# Mutations in a nanobody against a bacterial winged helix-turn-helix protein

The target is a winged helix-turn-helix domain-containing protein from bacteria, and the binder is a nanobody; residues are numbered sequentially along each chain.

Target sequence: MTSQDDVSAIGTTAGVVWKELHQNGPMTVAALKKVQNLSESEVQRAIGWLAREEKIRFEKQGKGVLIALK

Starting nanobody: QVQLQESGGGLVQAGGSLRLSCAASGGTLSTYNMAWFRQAPGKAREFAAGISRSGGTTDYEDSVKGRFTISRDNAKNTMYLQMNSLKPEDTAVYYCAAVRLSSDDIQRDDDYWAYWGKGTQVTVSS

Predicted complex (target, then binder):
Amino acid sequence: MTSQDDVSAIGTTAGVVWKELHQNGPMTVAALKKVQNLSESEVQRAIGWLAREEKIRFEKQGKGVLIALK
Amino acid sequence: QVQLQESGGGLVQAGGSLRLSCAASGGTLSTYNMAWFRQAPGKAREFAAGISRSGGTTDYEDSVKGRFTISRDNAKNTMYLQMNSLKPEDTAVYYCAAVRLSSDDIQRDDDYWAYWGKGTQVTVSS
Repeated sequence: MTSQDDVSAIGTTAGVVWKELHQNGPMTVAALKKVQNLSESEVQRAIGWLAREEKIRFEKQGKGVLIALK
Repeated sequence: QVQLQESGGGLVQAGGSLRLSCAASGGTLSTYNMAWFRQAPGKAREFAAGISRSGGTTDYEDSVKGRFTISRDNAKNTMYLQMNSLKPEDTAVYYCAAVRLSSDDIQRDDDYWAYWGKGTQVTVSS
């Protein structure tokens, strides 16, 4: 397994997460993990990818945070 | 953004009944799974009852089964909790919660739920 395969996987997961947010609106990390059967690390890396691309915002709700598209 | 507001809380004697309502604004609840959570003094917030967006699936915490009934009226954009045979241990702040997903699966963990009401106090006196 090479570092390029890992980078490609992050981009793919970011696309999946983007589609979920587009379809469902704001979601928690727990919900993103569940609906796509993703690990914590996969979701967080995808969120980082989308954040770097300026496609998402973070919305606070009490103690938690929602991930939302801009 | 969906906003949720609870109502119907209050003081009731043990053995009595209350009906809680959760009205939504800023969005339509028909695509949302909904739940009631409660937080007793000095305790963590815990799941009490949940209902799928279709209404076809419900889930109840063991201590409220047979006494509480969750329901929804999508035409009125409202969810309800009928609480019968109330006990002092049911004293808590009751919160409604919602999440919009394609799945009818109801999760009991509170970090799963996207939108929350401010809560309504239920106090059951002996």

All structures here are computed models, and every binding effect is judged from those models, not from measurement.

1. The first trial makes the mutation p.Leu101Pro in CDR3, the nanobody's third binding loop. Leu101 packs against Val35, in a helix of the target. The predicted effect is negative, so the starting design remains the best design so far. The model does not place Pro101 reliably, so its contacts cannot be read. One likely factor is that proline offers a smaller hydrophobic side chain than leucine.

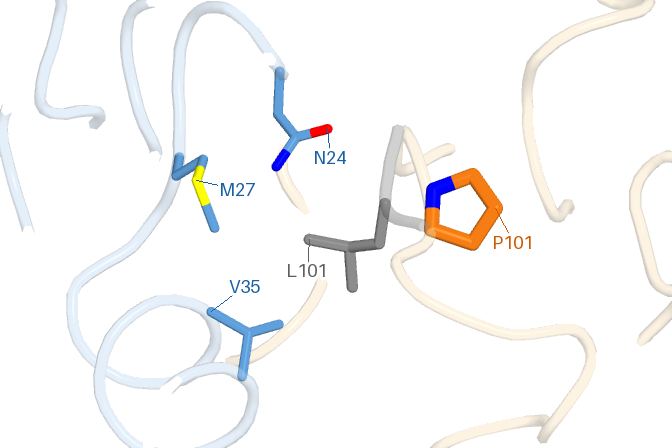
Close-up of p.Leu101Pro, with the old side chain in gray, the new one in orange and target residues Asn24, Met27 and Val35 in blue. These views use one predicted model apiece and draw its polar contacts as dashes; the discussion ignores those that don't recur across predictions.

2. The next trial returns to the starting design and makes p.Tyr112Arg, also in CDR3. Tyr112 packs on Ala31 and Lys34 of a target helix, while its backbone hydrogen-bonds to Thr28 in the loop just before it. Predicted binding is reduced, and the mutation is not kept. No dependable position emerges for Arg112. Its positive charge probably suits a site beside the target's own positive Lys34 poorly.

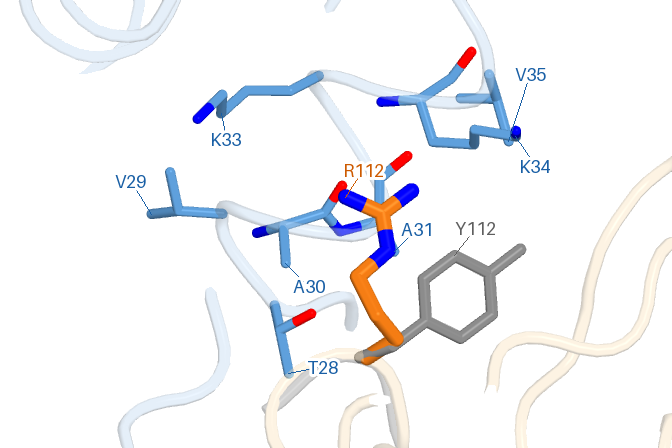
Close-up of p.Tyr112Arg, laid onto the earlier design's pose, with target residues including Thr28, Ala31 and Lys34.

3. This trial combines p.Ser52Ala + p.Tyr112Trp, again on the starting design. Ser52, in CDR2, has no steady contact with the target; Tyr112 has the contacts just described. Together the two mutations have a negative predicted effect, and both are dropped. Neither new residue is modelled with confidence, so the contacts do not explain the result, nor can it be assigned to one mutation.

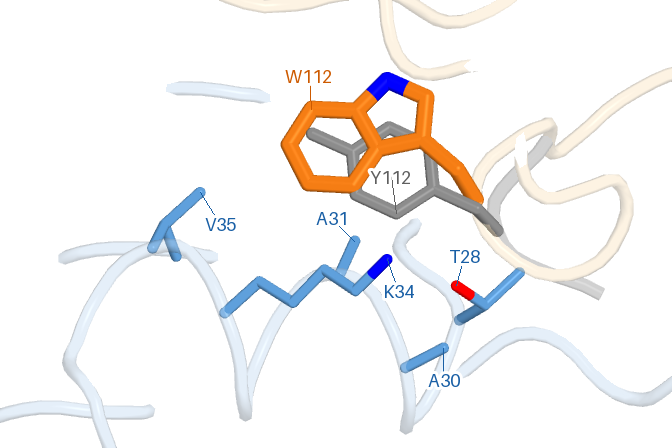
Close-up of p.Tyr112Trp, with target residues Thr28, Ala30, Ala31, Lys34 and Val35.

4. Here p.Ser103Lys changes a CDR3 residue that makes no steady contact with the target. Predicted binding is greatly improved, and Lys103 is carried forward in the new best design so far. Lys103 now packs on target Val35, probably through the carbon chain of its long side chain. Other contacts appear too: the Arg100 side chain hydrogen-bonds to the backbone of target Asn24, Ser102 packs on Gln23, and Tyr112 adds Ala30 to its packing.

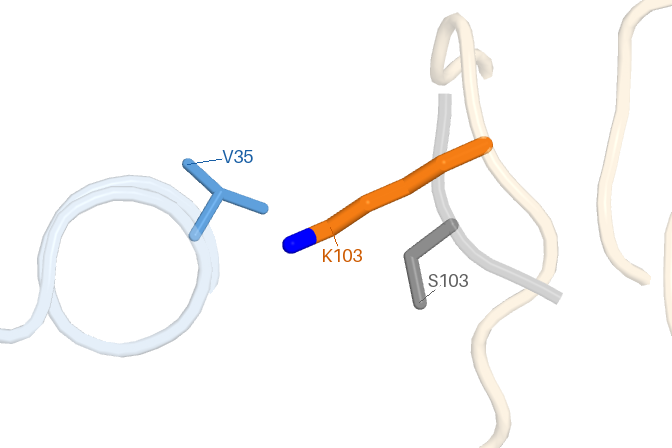
Close-up of p.Ser103Lys beside target residue Val35.

5. With Lys103 in place, p.Tyr112Leu tests an aliphatic side chain at position 112. Tyr112 now packs on target Ala30, Ala31 and Lys34 and keeps its backbone hydrogen bond to Thr28. The mutation reduces predicted binding and is discarded. Leu112 still packs on the same three residues, but the bond to Thr28 is gone, as are the contacts of Ser102 with Gln23 and of Lys103 with Val35. Gln107 gains a hydrogen bond to Lys34. The loss of the aromatic ring may be part of the reason.

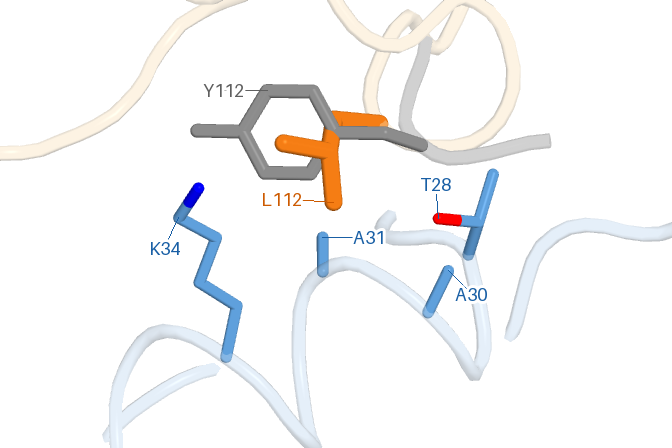
Close-up of p.Tyr112Leu, with target residues Thr28, Ala30, Ala31 and Lys34.

6. Attention moves to the start of CDR3 with p.Arg100Glu. The Arg100 side chain hydrogen-bonds to the backbone of target Asn24, near the end of a helix, and packs against that residue. The predicted effect is strongly negative, and Arg100 stays. Glu100 has no trustworthy placement in the model. The mutation replaces a long, positive side chain with a shorter, negative one, which probably cannot fill the same role.

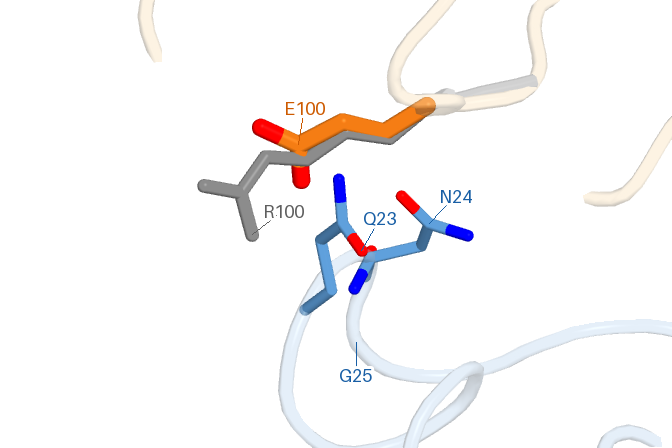
Close-up of p.Arg100Glu, laid onto the earlier design's pose, with target residues Gln23, Asn24 and Gly25.

7. The trial at the far end of CDR3 is p.Tyr115Asn. Tyr115 packs on Leu66, in a strand of the target. Predicted binding falls sharply, and the best design so far is unchanged. Asn115 makes no steady contact with the target. A small polar side chain is likely a poor substitute for a large aromatic one against leucine.

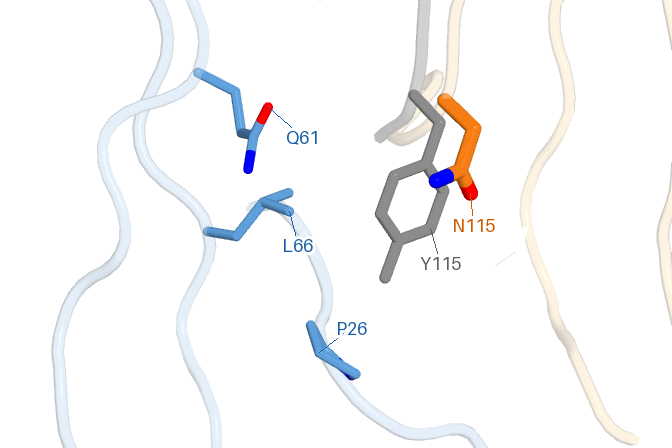
Close-up of p.Tyr115Asn, with target residues Pro26, Gln61 and Leu66.

8. Two CDR3 residues change together in p.Arg100Tyr + p.Ser102His. Arg100 holds the backbone of target Asn24, as before. Ser102 packs on and hydrogen-bonds to Gln23, and its own backbone bonds to Asn24. The pair causes a large predicted loss, and neither mutation is kept. Both new side chains lack a confident position. Tyr100 cannot supply arginine's positive charge, which may matter, but the separate effect of His102 is unknown.

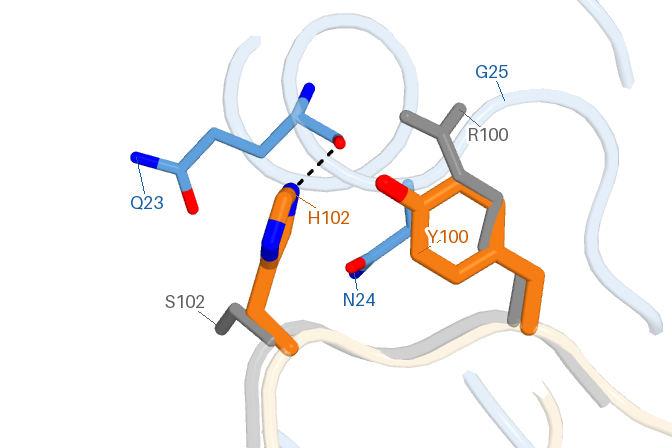
Close-up of p.Arg100Tyr + p.Ser102His, with target residues Gln23, Asn24 and Gly25.

9. The mutations p.Val99Ile + p.Tyr112Phe are made together on the design carrying Lys103. Val99 only grazes target Ala31, whereas Tyr112 packs on Ala30, Ala31 and Lys34 and bonds to Thr28 through its backbone. Predicted binding is improved, and both mutations are carried forward. Ile99 makes slight contact with Thr28 and Ala31. Phe112 keeps the backbone bond but packs steadily only on Ala31, while Leu101 gains packing on Met27. The extra hydrophobic bulk of Ile99 may help, though the trial does not separate the two mutations.

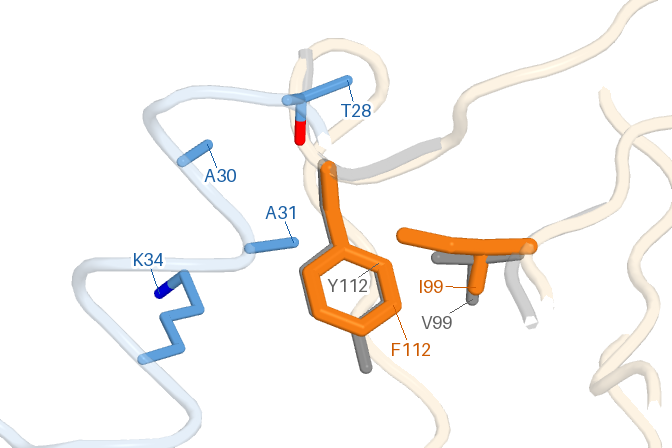
Close-up of p.Val99Ile + p.Tyr112Phe, with target residues Thr28, Ala30, Ala31 and Lys34.

10. At the same position, p.Ile99Leu exchanges one hydrophobic side chain for another of equal size. Ile99 has only light contact with target Thr28 and Ala31. Predicted binding is essentially unchanged, and Ile99 is retained. Leu99 packs more firmly on Ala31, without a predicted benefit. The similar size and polarity of the two residues probably explain why the exchange matters so little.

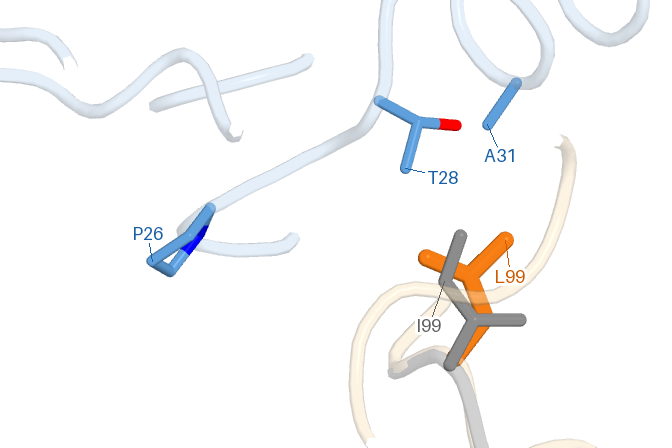
Close-up of p.Ile99Leu, with target residues Pro26, Thr28 and Ala31.

11. Leucine is now tried in place of phenylalanine, as p.Phe112Leu. Phe112 packs on target Ala31 and its backbone hydrogen-bonds to Thr28. The predicted effect is strongly negative, so Phe112 stays. Leu112 packs on Ala30, Ala31 and Lys34, yet the backbone bond to Thr28 disappears and Leu101 loses Met27. More packing partners do not compensate; as with the earlier leucine, the missing aromatic ring is a plausible cause.

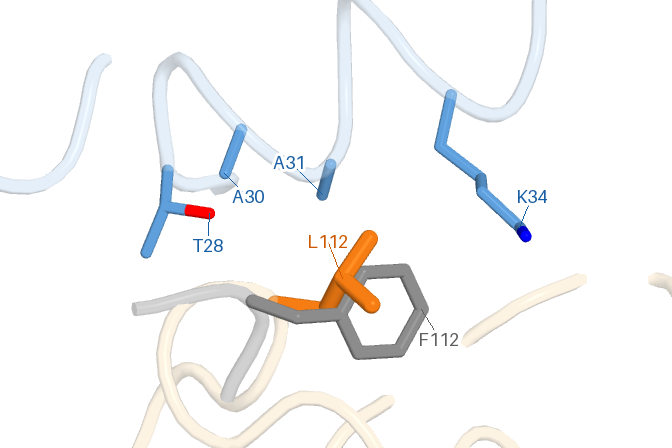
Close-up of p.Phe112Leu, with target residues Thr28, Ala30, Ala31 and Lys34.

12. Position 112 changes once more, with p.Phe112His. The starting point is the same: packing on target Ala31 and a backbone bond to Thr28. Predicted binding is reduced, and the mutation is not adopted. His112 keeps the bond to Thr28, adds a side-chain hydrogen bond to the backbone of Ala30, and packs on Ala30 and Ala31. These contacts look richer, so they do not explain the loss.

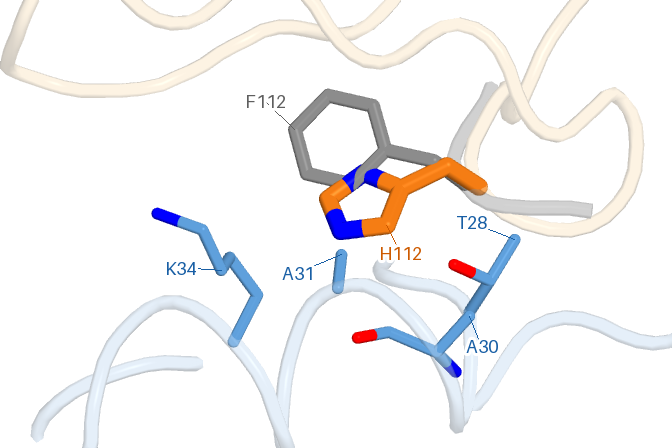
Close-up of p.Phe112His, with target residues Thr28, Ala30, Ala31 and Lys34.

13. The mutation p.Tyr115Asp puts a negative charge where Tyr115 packs on target Leu66. The predicted effect is negative and large, and Tyr115 is kept. Asp115 has no steady contact. The backbone of neighbouring Ala114 gains a hydrogen bond to Gln61, but Leu101 loses its packing on Met27. A small charged side chain is probably unsuited to hydrophobic Leu66, much like the asparagine tried here before.

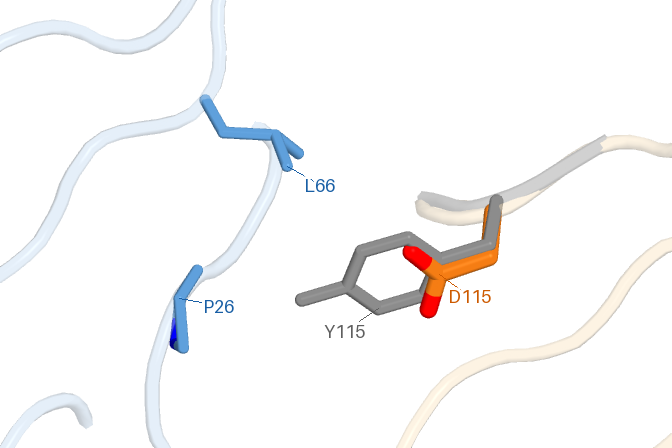
Close-up of p.Tyr115Asp, with target residues Pro26 and Leu66.

14. Next, p.Phe112Tyr restores the original residue at 112 while Ile99 and Lys103 remain. Phe112 packs on target Ala31 and bonds to Thr28 through its backbone. The predicted effect is neutral, and the best design so far keeps Phe112. Tyr112 retains the backbone bond and packs on Ala30, Ala31 and Lys34. Both residues are large and aromatic, which probably makes them interchangeable here.

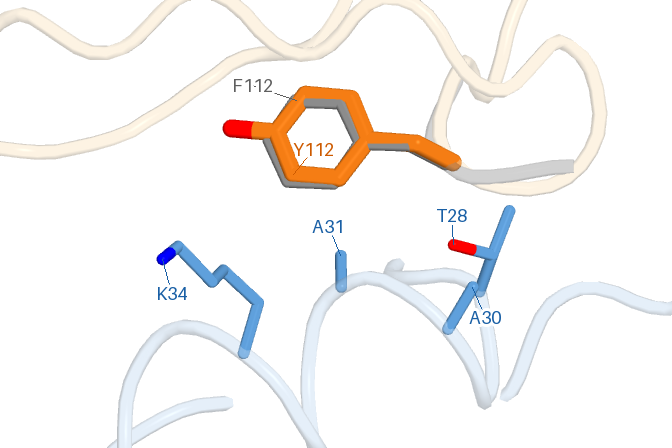
Close-up of p.Phe112Tyr, with target residues Thr28, Ala30, Ala31 and Lys34.

15. This trial joins p.Leu101Ala + p.Phe112Trp. Leu101 packs on target Asn24, Met27 and Val35, and Phe112 on Ala31. Predicted binding is greatly reduced, and both mutations are rejected. The model settles on no clear position for either residue. Alanine's smaller side chain probably gives up hydrophobic contact, but the share due to Trp112 cannot be separated.

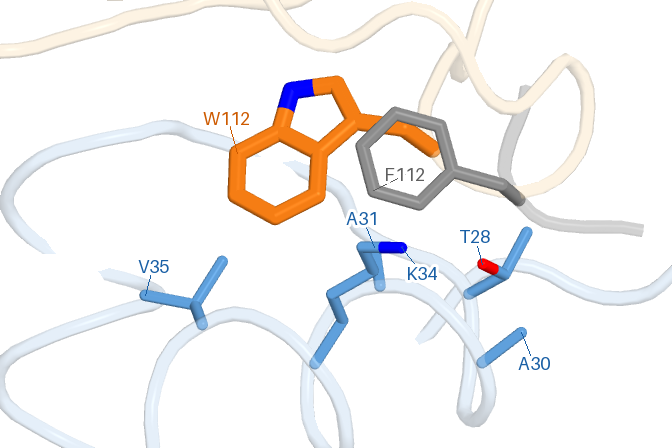
Close-up of p.Phe112Trp, with target residues Thr28, Ala30, Ala31, Lys34 and Val35.

16. In p.Gln107Asp, a neutral CDR3 side chain becomes negative. Gln107 packs on target Lys34. The predicted effect is positive, and Asp107 joins the new best design so far. It still packs on Lys34 and now forms a salt bridge with it. Asp105 also packs on and forms a salt bridge with Lys34, and the backbone of Ile106 hydrogen-bonds to the same residue. The attraction between opposite charges is the likely reason.

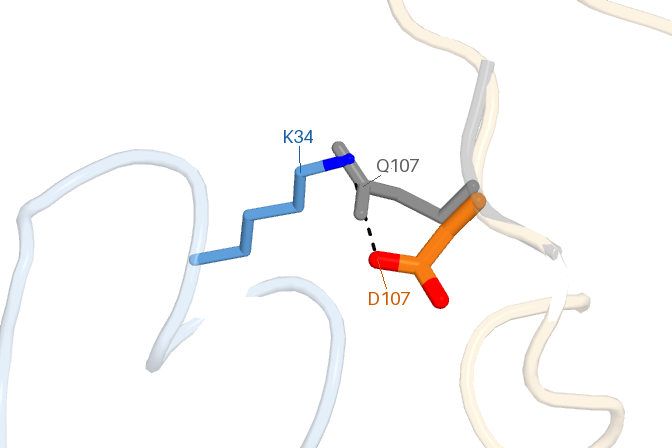
Close-up of p.Gln107Asp beside target residue Lys34.

17. The mutation p.Asp105Asn removes one of those negative charges. Asp105 packs on target Lys34 and shares a salt bridge with it. Predicted binding is unchanged, and Asp105 is retained. Asn105 has only slight contact with Val35, and the Ile106 bond is lost. However, Asp109 forms a new salt bridge with Lys34, and Tyr115 packs on Gln61. The charge of Asp109 may make up for the one removed.

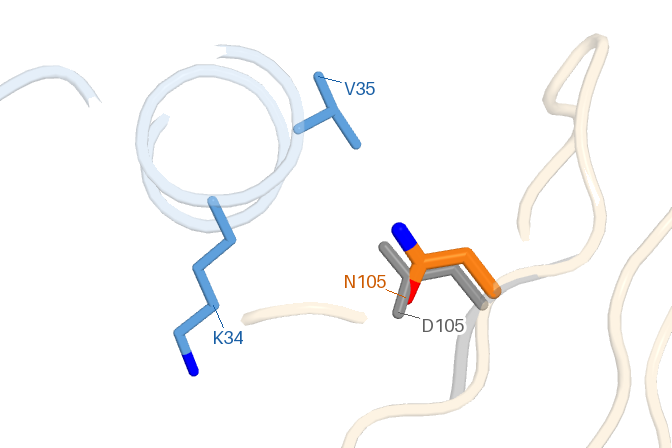
Close-up of p.Asp105Asn, with target residues Lys34 and Val35.

The overall best design is the one carrying p.Val99Ile + p.Ser103Lys + p.Gln107Asp + p.Tyr112Phe. Its predicted binding is much improved over the starting nanobody.

Final nanobody: QVQLQESGGGLVQAGGSLRLSCAASGGTLSTYNMAWFRQAPGKAREFAAGISRSGGTTDYEDSVKGRFTISRDNAKNTMYLQMNSLKPEDTAVYYCAAIRLSKDDIDRDDDFWAYWGKGTQVTVSS

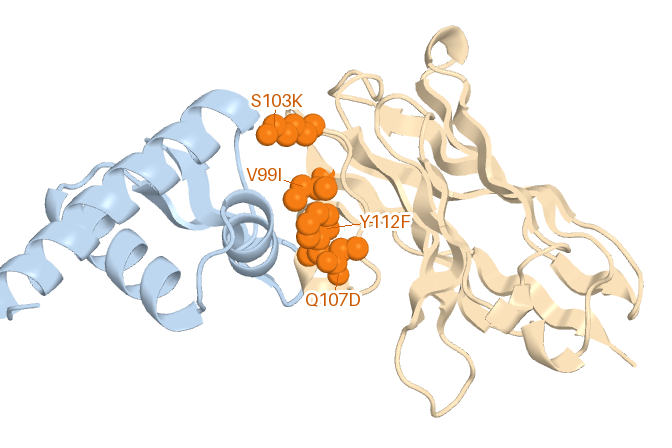
The whole final complex, with the target in pale blue, the nanobody in pale orange and the side chains that differ from the start as orange spheres.

**What this target wants from a binder**

The predictions favor a CDR3 that carries nearly the whole interface. At position 112, beside target Ala31 and Lys34, they favor phenylalanine or tyrosine; leucine, histidine and arginine are best avoided, and tryptophan is doubtful because it was tried only alongside other mutations. Position 115 needs a large aromatic side chain against Leu66, not asparagine or aspartate.

Position 100 favors arginine, whose side chain reaches the backbone of Asn24; glutamate fares badly, and so does tyrosine in a paired trial. Leucine suits position 101, near Asn24, Met27 and Val35. Proline is unfavorable there, and alanine is suspect, though tested only in a pair. Ser102 contacts Gln23 and Asn24, but its own importance is unresolved.

Around the target's positive Lys34, negative charge is favored: Asp107 helps, while Asp105 can be replaced by asparagine without a predicted loss. Lysine at 103 brings a large predicted gain, yet its packing on Val35 is not among the final design's steady contacts, so the reason remains uncertain. Position 99 accepts isoleucine or leucine equally well, and the benefit of isoleucine over valine is not isolated.